Designing a minibinder for the LTXXQ motif family protein from Puia

The target is an LTXXQ motif family protein from Puia: MKRSLGFIMFVLGLNLIVHAQAPDTTGQPQKKPSPAKQAAHQLQILQQQLNLSEDQVQQLQVILINRDVALDSIRNNPSSDARTDNRSRRDINRDADQKINALLTDQQKPLYQQWKQQQREKAQEKAMEKRLQATQPQPGS

The starting binder is: SLEDMSADELEKLIDEYIKSGFFGDEDKFEKFLDEFDKALDKMKEKGDEDYEKMLDEYNDLNKLEEMSYYGFN

Co-folded model of the target and the binder:
Amino acid sequence: MKRSLGFIMFVLGLNLIVHAQAPDTTGQPQKKPSPAKQAAHQLQILQQQLNLSEDQVQQLQVILINRDVALDSIRNNPSSDARTDNRSRRDINRDADQKINALLTDQQKPLYQQWKQQQREKAQEKAMEKRLQATQPQPGS
Amino acid sequence: SLEDMSADELEKLIDEYIKSGFFGDEDKFEKFLDEFDKALDKMKEKGDEDYEKMLDEYNDLNKLEEMSYYGFN
């Protein structure tokens, strides 16, 4: 398996789903964006949020593609232990985050931290909404 | 430590941390997940009947943390 060949990672579909019957094999039928497409989307966001130079954009693109290719590899080749995969994903994200911080100027670093904080706040709101739904049973109708 | 908590106590702690915004701190979140993972090892070794339930909670929290890196909602 070549880690640097992201175009091979564009193959969608779990051909190992051996049944085409009515039962859904997942609860989330969604198309996964390719690593390159996902990286490009986040690059566009961060370029705007951080006011990146052209050189910084090129460096960030490499970081995000490498991160997203590595994450995609785990998704396509899960270990037998989901906890191992969770630890690997956290390491991959942390490594990318360190590289992103290293390419930013002192003025840009607070903007990146603010953006990350906003993402964490959105995640907290979503988690709270999910918990509230779990505690409000729906009678009858 | 999380290793010494029952599944009910851990679930209540998670609810409190979500309500208080505890998981909004990146370092605290990562440390909590590391400690939760260690607690799962102990539950699995003991054959704790709540292991699968807590594993589901752990997986949900990992999904929550991952969302903070992508900006997808």
């Amino acid at each position: 398996m070549k880690r640097s060949l992201g175009f091979i990672m564009f193959v969608l579909g779990l051909n190992l789903i051996v049944h085409a019957q009515a039962p859904d094999t997942t609860g989330q039928p969604q198309k996964k964006p390719s690593p390159a497409k996902q990286a490009a989307h986040q690059l566009q966001i961060l370029q705007q949020q951080l006011n990146l130079s052209e050189d910084q954009v090129q460096q960030l693109q490499v970081i995000l593609i490498n991160r997203d290719v590595a994450l995609d590899s785990i998704r396509n080749n899960p270990s037998s232990d989901a906890r191992t995969d969770n630890r690997s994903r956290r390491d991959i994200n942390r490594d990318a985050d360190q590289k992103i911080n290293a390419l930013l100027t002192d003025q840009q670093k607070p903007l990146y931290q603010q953006w990350k904080q906003q993402q964490r706040e959105k995640a907290q709101e979503k988690a709270m909404e999910k918990r509230l739904q779990a505690t409000q049973p729906q009678p009858g109708s | 430590s999380l290793e010494d908590m029952s599944a009910d106590e851990l679930e209540k702690l998670i609810d409190e941390y979500i309500k208080s915004g505890f998981f909004g701190d990146e370092d605290k979140f990562e440390k909590f997940l590391d400690e939760f993972d260690k607690a799962l090892d102990k539950m699995k070794e003991k054959g704790d009947e709540d292991y699968e339930k807590m594993l589901d909670e752990y997986n949900d929290l990992n999904k929550l943390e991952e969302m903070s890196y992508y900006g997808f909602n």

Every structure and every change in binding described here comes from computation, not measurement.

Judge the candidate with Y to R at position 58 and N to E at position 73: does predicted binding drop? Yes, it drops, so the starting binder remains the best design so far. Binder Y58 rests against target R83 and N86, whereas arginine keeps only N86 and lies near the positive target R90. Binder D37 also loses its salt bridge to R83, and the binder's last residue moves from grazing target K122 to touching K126. Charge repulsion is a plausible cause, though neither edit is tested alone.

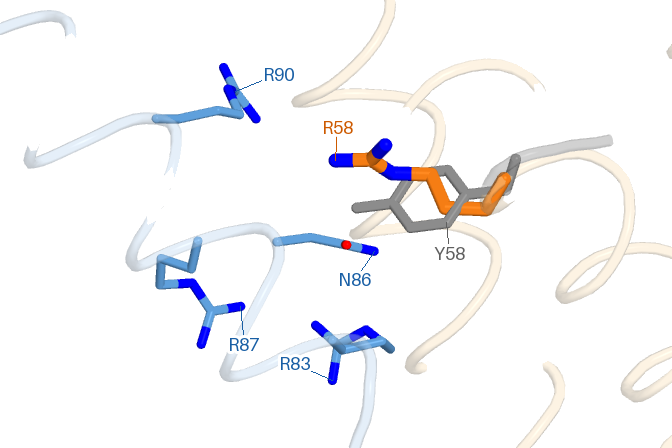
Y to R at position 58, with the old side chain gray, the new one orange, and target R83, N86, R87 and R90 blue. Throughout, dashed lines are the polar contacts of just the one model drawn; the description keeps to bonds found in a majority of the models.

Is the binder predicted to bind better with Y to L at position 70? No, about the same, and the edit is set aside. Tyrosine touches target Q38, R67 and L71, while leucine finds Q42, L46 and W115. One set of contacts seems to compensate for the other.

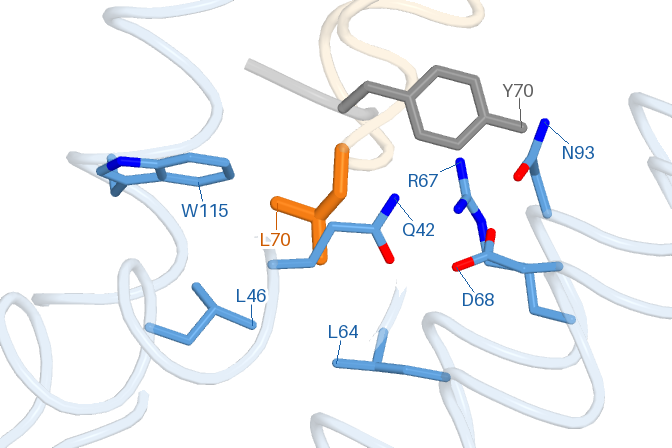
Y to L at position 70, with target Q42, L46, R67 and W115.

Is I to Y at position 14 likely to make the binder stickier? No, it is predicted to be less sticky. Tyrosine leans on target R131, which isoleucine only brushes, and binder E11 gains a salt bridge there. Binder G24 loses its backbone hydrogen bond to target R120, but the contacts do not clearly explain the decline.

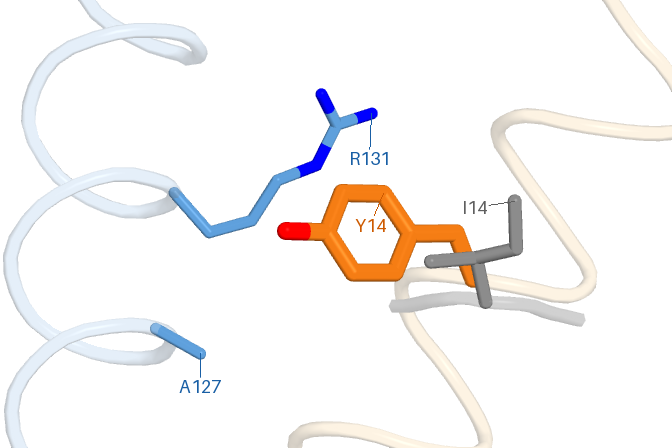
I to Y at position 14, beside target A127 and R131.

Do I to L at position 14 and E to Y at position 26 bring a gain in affinity? No, predicted affinity is about unchanged, and neither is kept. Binder residue 14 still only grazes target R131. Binder Y26 gives up glutamate's salt bridges to target K116 and R120 but lies against both, and the unfavorable charge pairing with target D97 disappears. These effects may cancel.

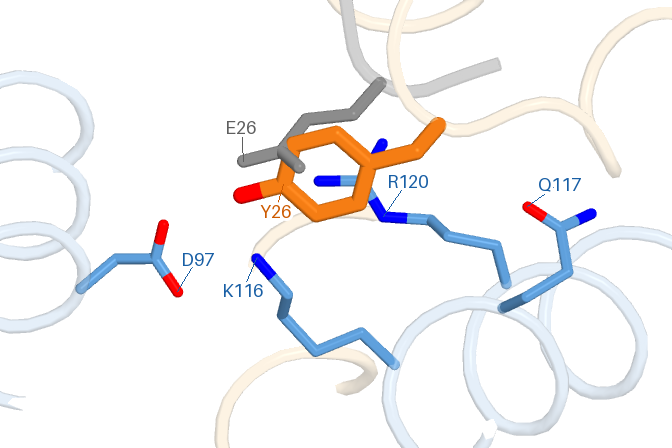
E to Y at position 26, among target D97, K116, Q117 and R120.

Are I to P at position 18 and L to F at position 40 neutral for binding? No, together they are predicted to be detrimental. Proline loses isoleucine's contacts with target A127, M128 and R131, and may also disturb the binder's first helix. Phenylalanine touches target R83 as leucine does, so proline is the likelier cause.

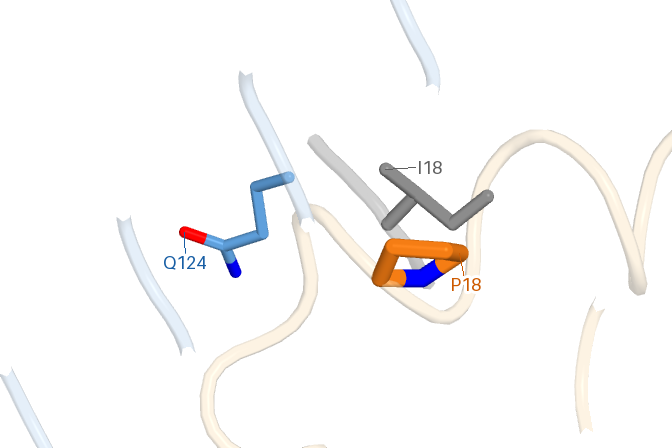
I to P at position 18 near target Q124, with the old binder overlaid on the new pose.

Consider E to L at position 57 with D to E at position 60: does predicted binding drop? No, it holds steady, and the starting binder stays. Salt bridges from these positions to target R131 and K130 vanish, while binder D41 gains one to target R87. The lost pairings appear dispensable or replaceable.

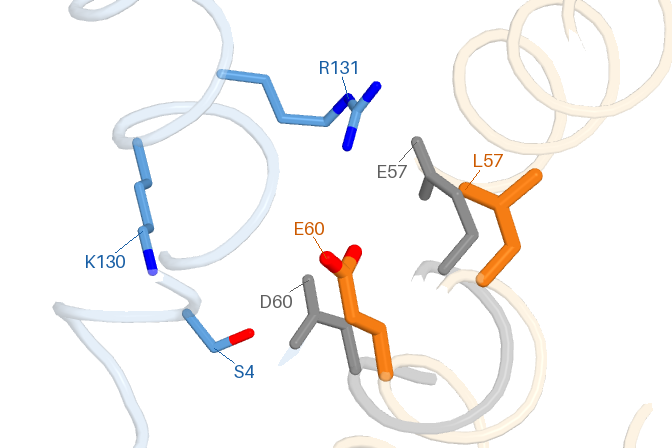
E to L at position 57 and D to E at position 60, with target K130 and R131.

Does the binder bind better with E to L at position 26 and L to Y at position 40? No, the prediction is worse. Neither new side chain holds a lasting contact, so the binder's second helix loses links to target K116 and R120 at one end and R83 near the other. Either loss could matter.

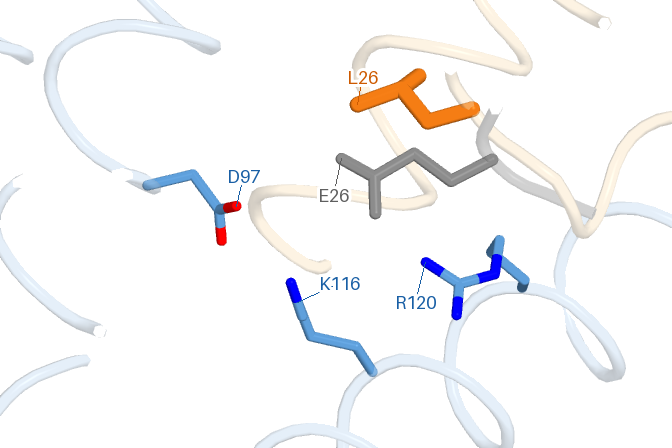
E to L at position 26, with target D97, K116 and R120.

Are E to K at position 11 and E to D at position 65 likely to make the binder stickier? No, predicted binding is about unchanged, and both are left behind. Binder residue 65 trades contact with target R90 for a salt bridge to R120. Binder K11 brings positive charge near target R131, which glutamate only skims, perhaps offsetting any benefit.

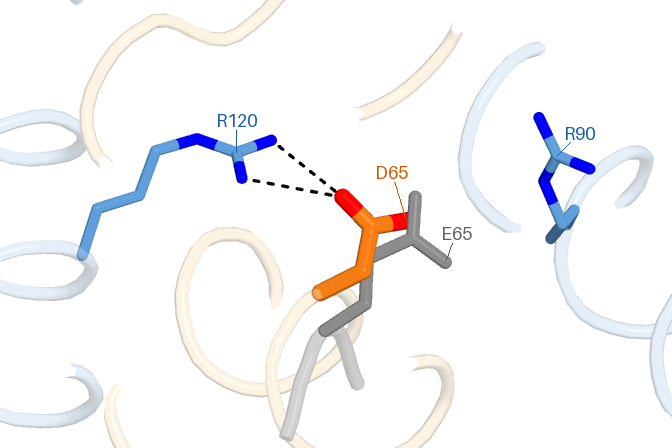
E to D at position 65, with target R90 and R120.

Do I to F at position 18 and G to L at position 24 raise affinity? Yes, predicted affinity improves, and this becomes the best design so far. Phenylalanine preserves the contacts with target A127, M128 and R131. Leucine, in a binder loop, keeps glycine's backbone hydrogen bond to target R120 and adds a side chain against R120, E121 and Q124. Covering more of this target helix probably helps, although the credit cannot be divided between the edits.

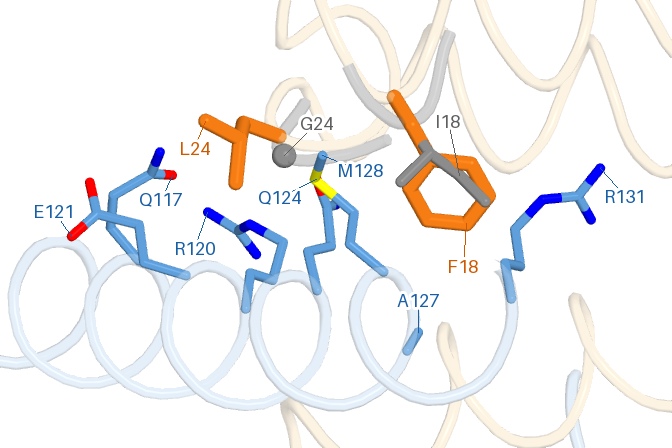
I to F at position 18 and G to L at position 24, along target R120, E121, Q124, A127, M128 and R131.

Is S to E at position 68 a neutral change? No, it is predicted to be detrimental. Serine sits against target R120, while glutamate only skims Q119 and A123. The binder shifts, its E26 loses the salt bridge to R120, and its Y69 loses backbone hydrogen bonds to target Q42 and R67. The longer, charged side chain may not fit here.

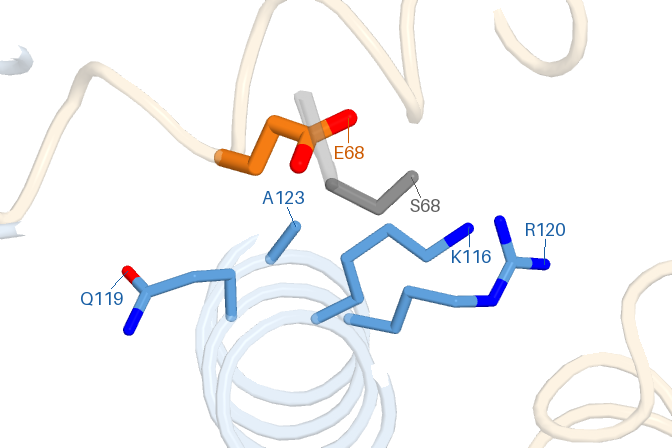
S to E at position 68, among target K116, Q119, R120 and A123.

Judge F to T at position 23 with E to Q at position 26: does predicted binding drop? Yes, it drops. Threonine hydrogen-bonds to target Q124, already phenylalanine's partner, and adds a backbone bond to R120. Glutamine touches R120 but cannot form glutamate's salt bridges to it and target K116, a loss that may outweigh the new bonds.

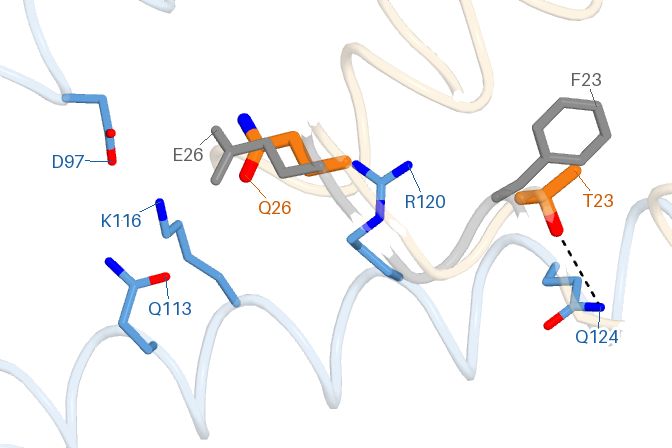
F to T at position 23 and E to Q at position 26, with target K116, R120 and Q124.

Does the binder bind better with L to I at position 33 and E to F at position 66? No, it is predicted to bind worse. Binder residue 33 still meets target R90. Phenylalanine exchanges a salt bridge to target R89 for contact with L71 and N93, and binder E26 loses its bridge to target K116. The added packing may not repay the lost charge pairs.

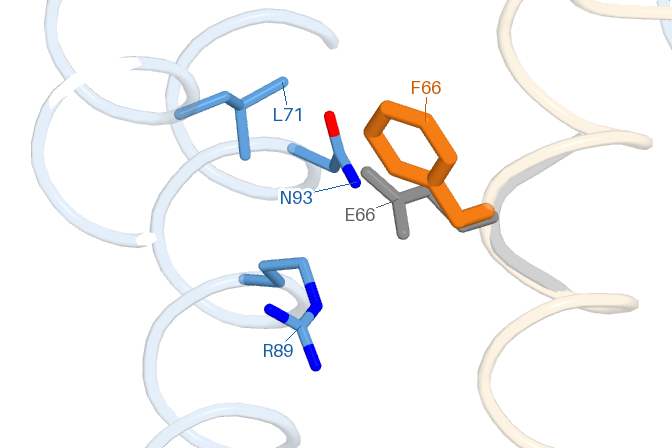
E to F at position 66, with target L71, R89 and N93.

Is N to M at position 59 likely to make the binder stickier? Yes, it is predicted to be stickier, and the edit is carried forward. Asparagine hydrogen-bonds to target N86, whereas methionine lies against A82 and N86, and binder Y58 and N62 take up hydrogen bonding to N86. The binder's third helix seems to gain nonpolar contact while keeping that polar group satisfied.

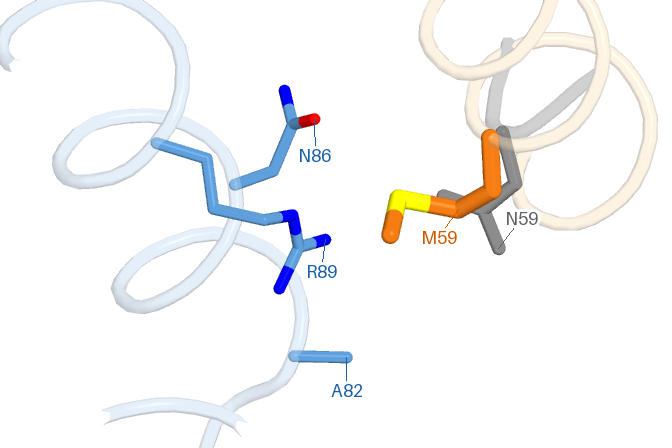
N to M at position 59, beside target A82, N86 and R89.

Do L to Q at position 40 and F to Q at position 72 bring a gain in affinity? No, predicted affinity stays about level, so neither is adopted. Binder residue 40 still touches target R83. Binder residue 72 swaps contact with target A123 and K126 for a hydrogen bond to K126, apparently an even trade.

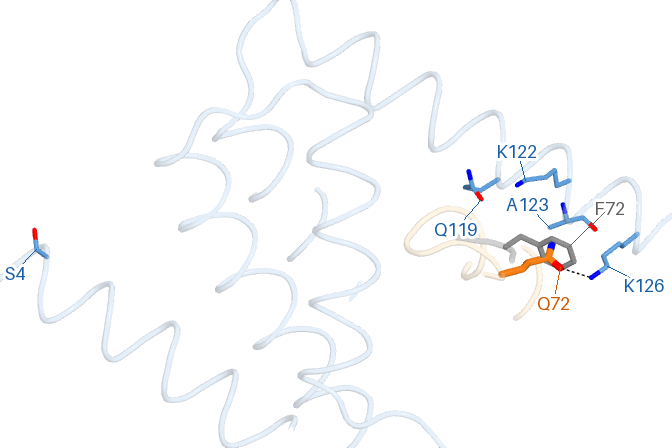
F to Q at position 72, with target Q119, K122, A123 and K126.

Are F to Y at position 23 and L to Y at position 64 neutral for binding? No, the pair is predicted to be detrimental. The backbone hydrogen bond at binder position 23 moves from target Q124 to R120. Binder Y64 keeps target A123 and A127 but exchanges Q124 for K126, and binder S68 loses its hydrogen bond to R120. These rearrangements offer no clear explanation.

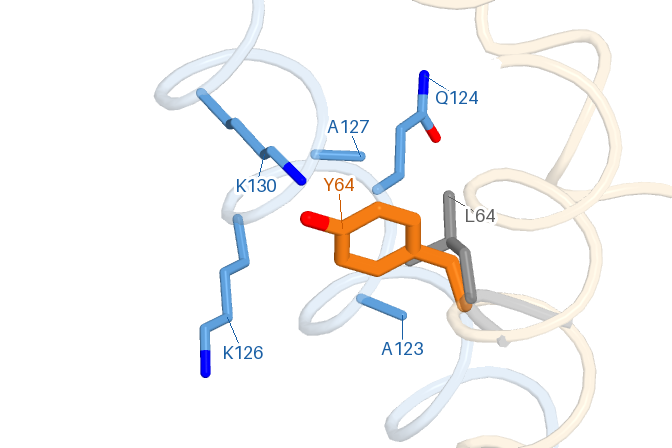
L to Y at position 64, among target A123, Q124, K126 and A127.

Consider L to F at position 33 with M to A at position 67: does predicted binding drop? No, it climbs, and both edits are kept. Phenylalanine rests on target R90 as leucine does, while binder residue 67 moves from target A123 to Q119. An aromatic ring can pair well with arginine, and alanine may ease crowding, but neither effect is isolated.

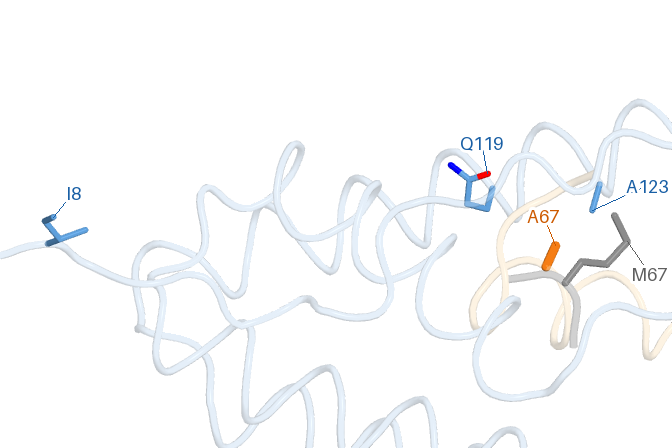
M to A at position 67, with target Q119 and A123.

The best design overall carries F18, L24, F33, M59 and A67, has a confidently modelled interface, and is predicted to bind far better than the start: SLEDMSADELEKLIDEYFKSGFFLDEDKFEKFFDEFDKALDKMKEKGDEDYEKMLDEYMDLNKLEEASYYGFN

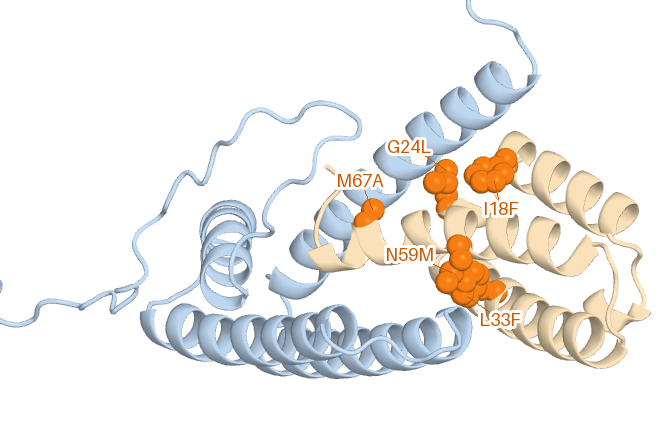
The final complex, with the target pale blue, the binder pale orange, and side chains that differ from the start as orange spheres.

The predictions favor a binder that meets this target's positively charged helices with both acidic and nonpolar side chains. Binder E26, E30, D34, D37 and D41 form an acidic run facing target K116, R94, R90, R87 and R83. Candidates with leucine or glutamine at position 26 fare worse, although one with tyrosine holds level. The charge pairs at binder positions 57 and 60 seem less important.

For packing, the predictions favor large nonpolar residues at binder positions 18 and 24 along the target helix from R120 to R131, methionine at 59 against target N86, and phenylalanine at 33 against target R90 together with alanine at 67. Of these, only methionine is tested alone. They disfavor glutamate in place of the small binder S68, and tyrosine at 14. With less certainty, since the edits come in pairs, they also argue against proline at 18, positive charge at 58, aromatic residues at 40 or 64, and replacing binder F23 or E66.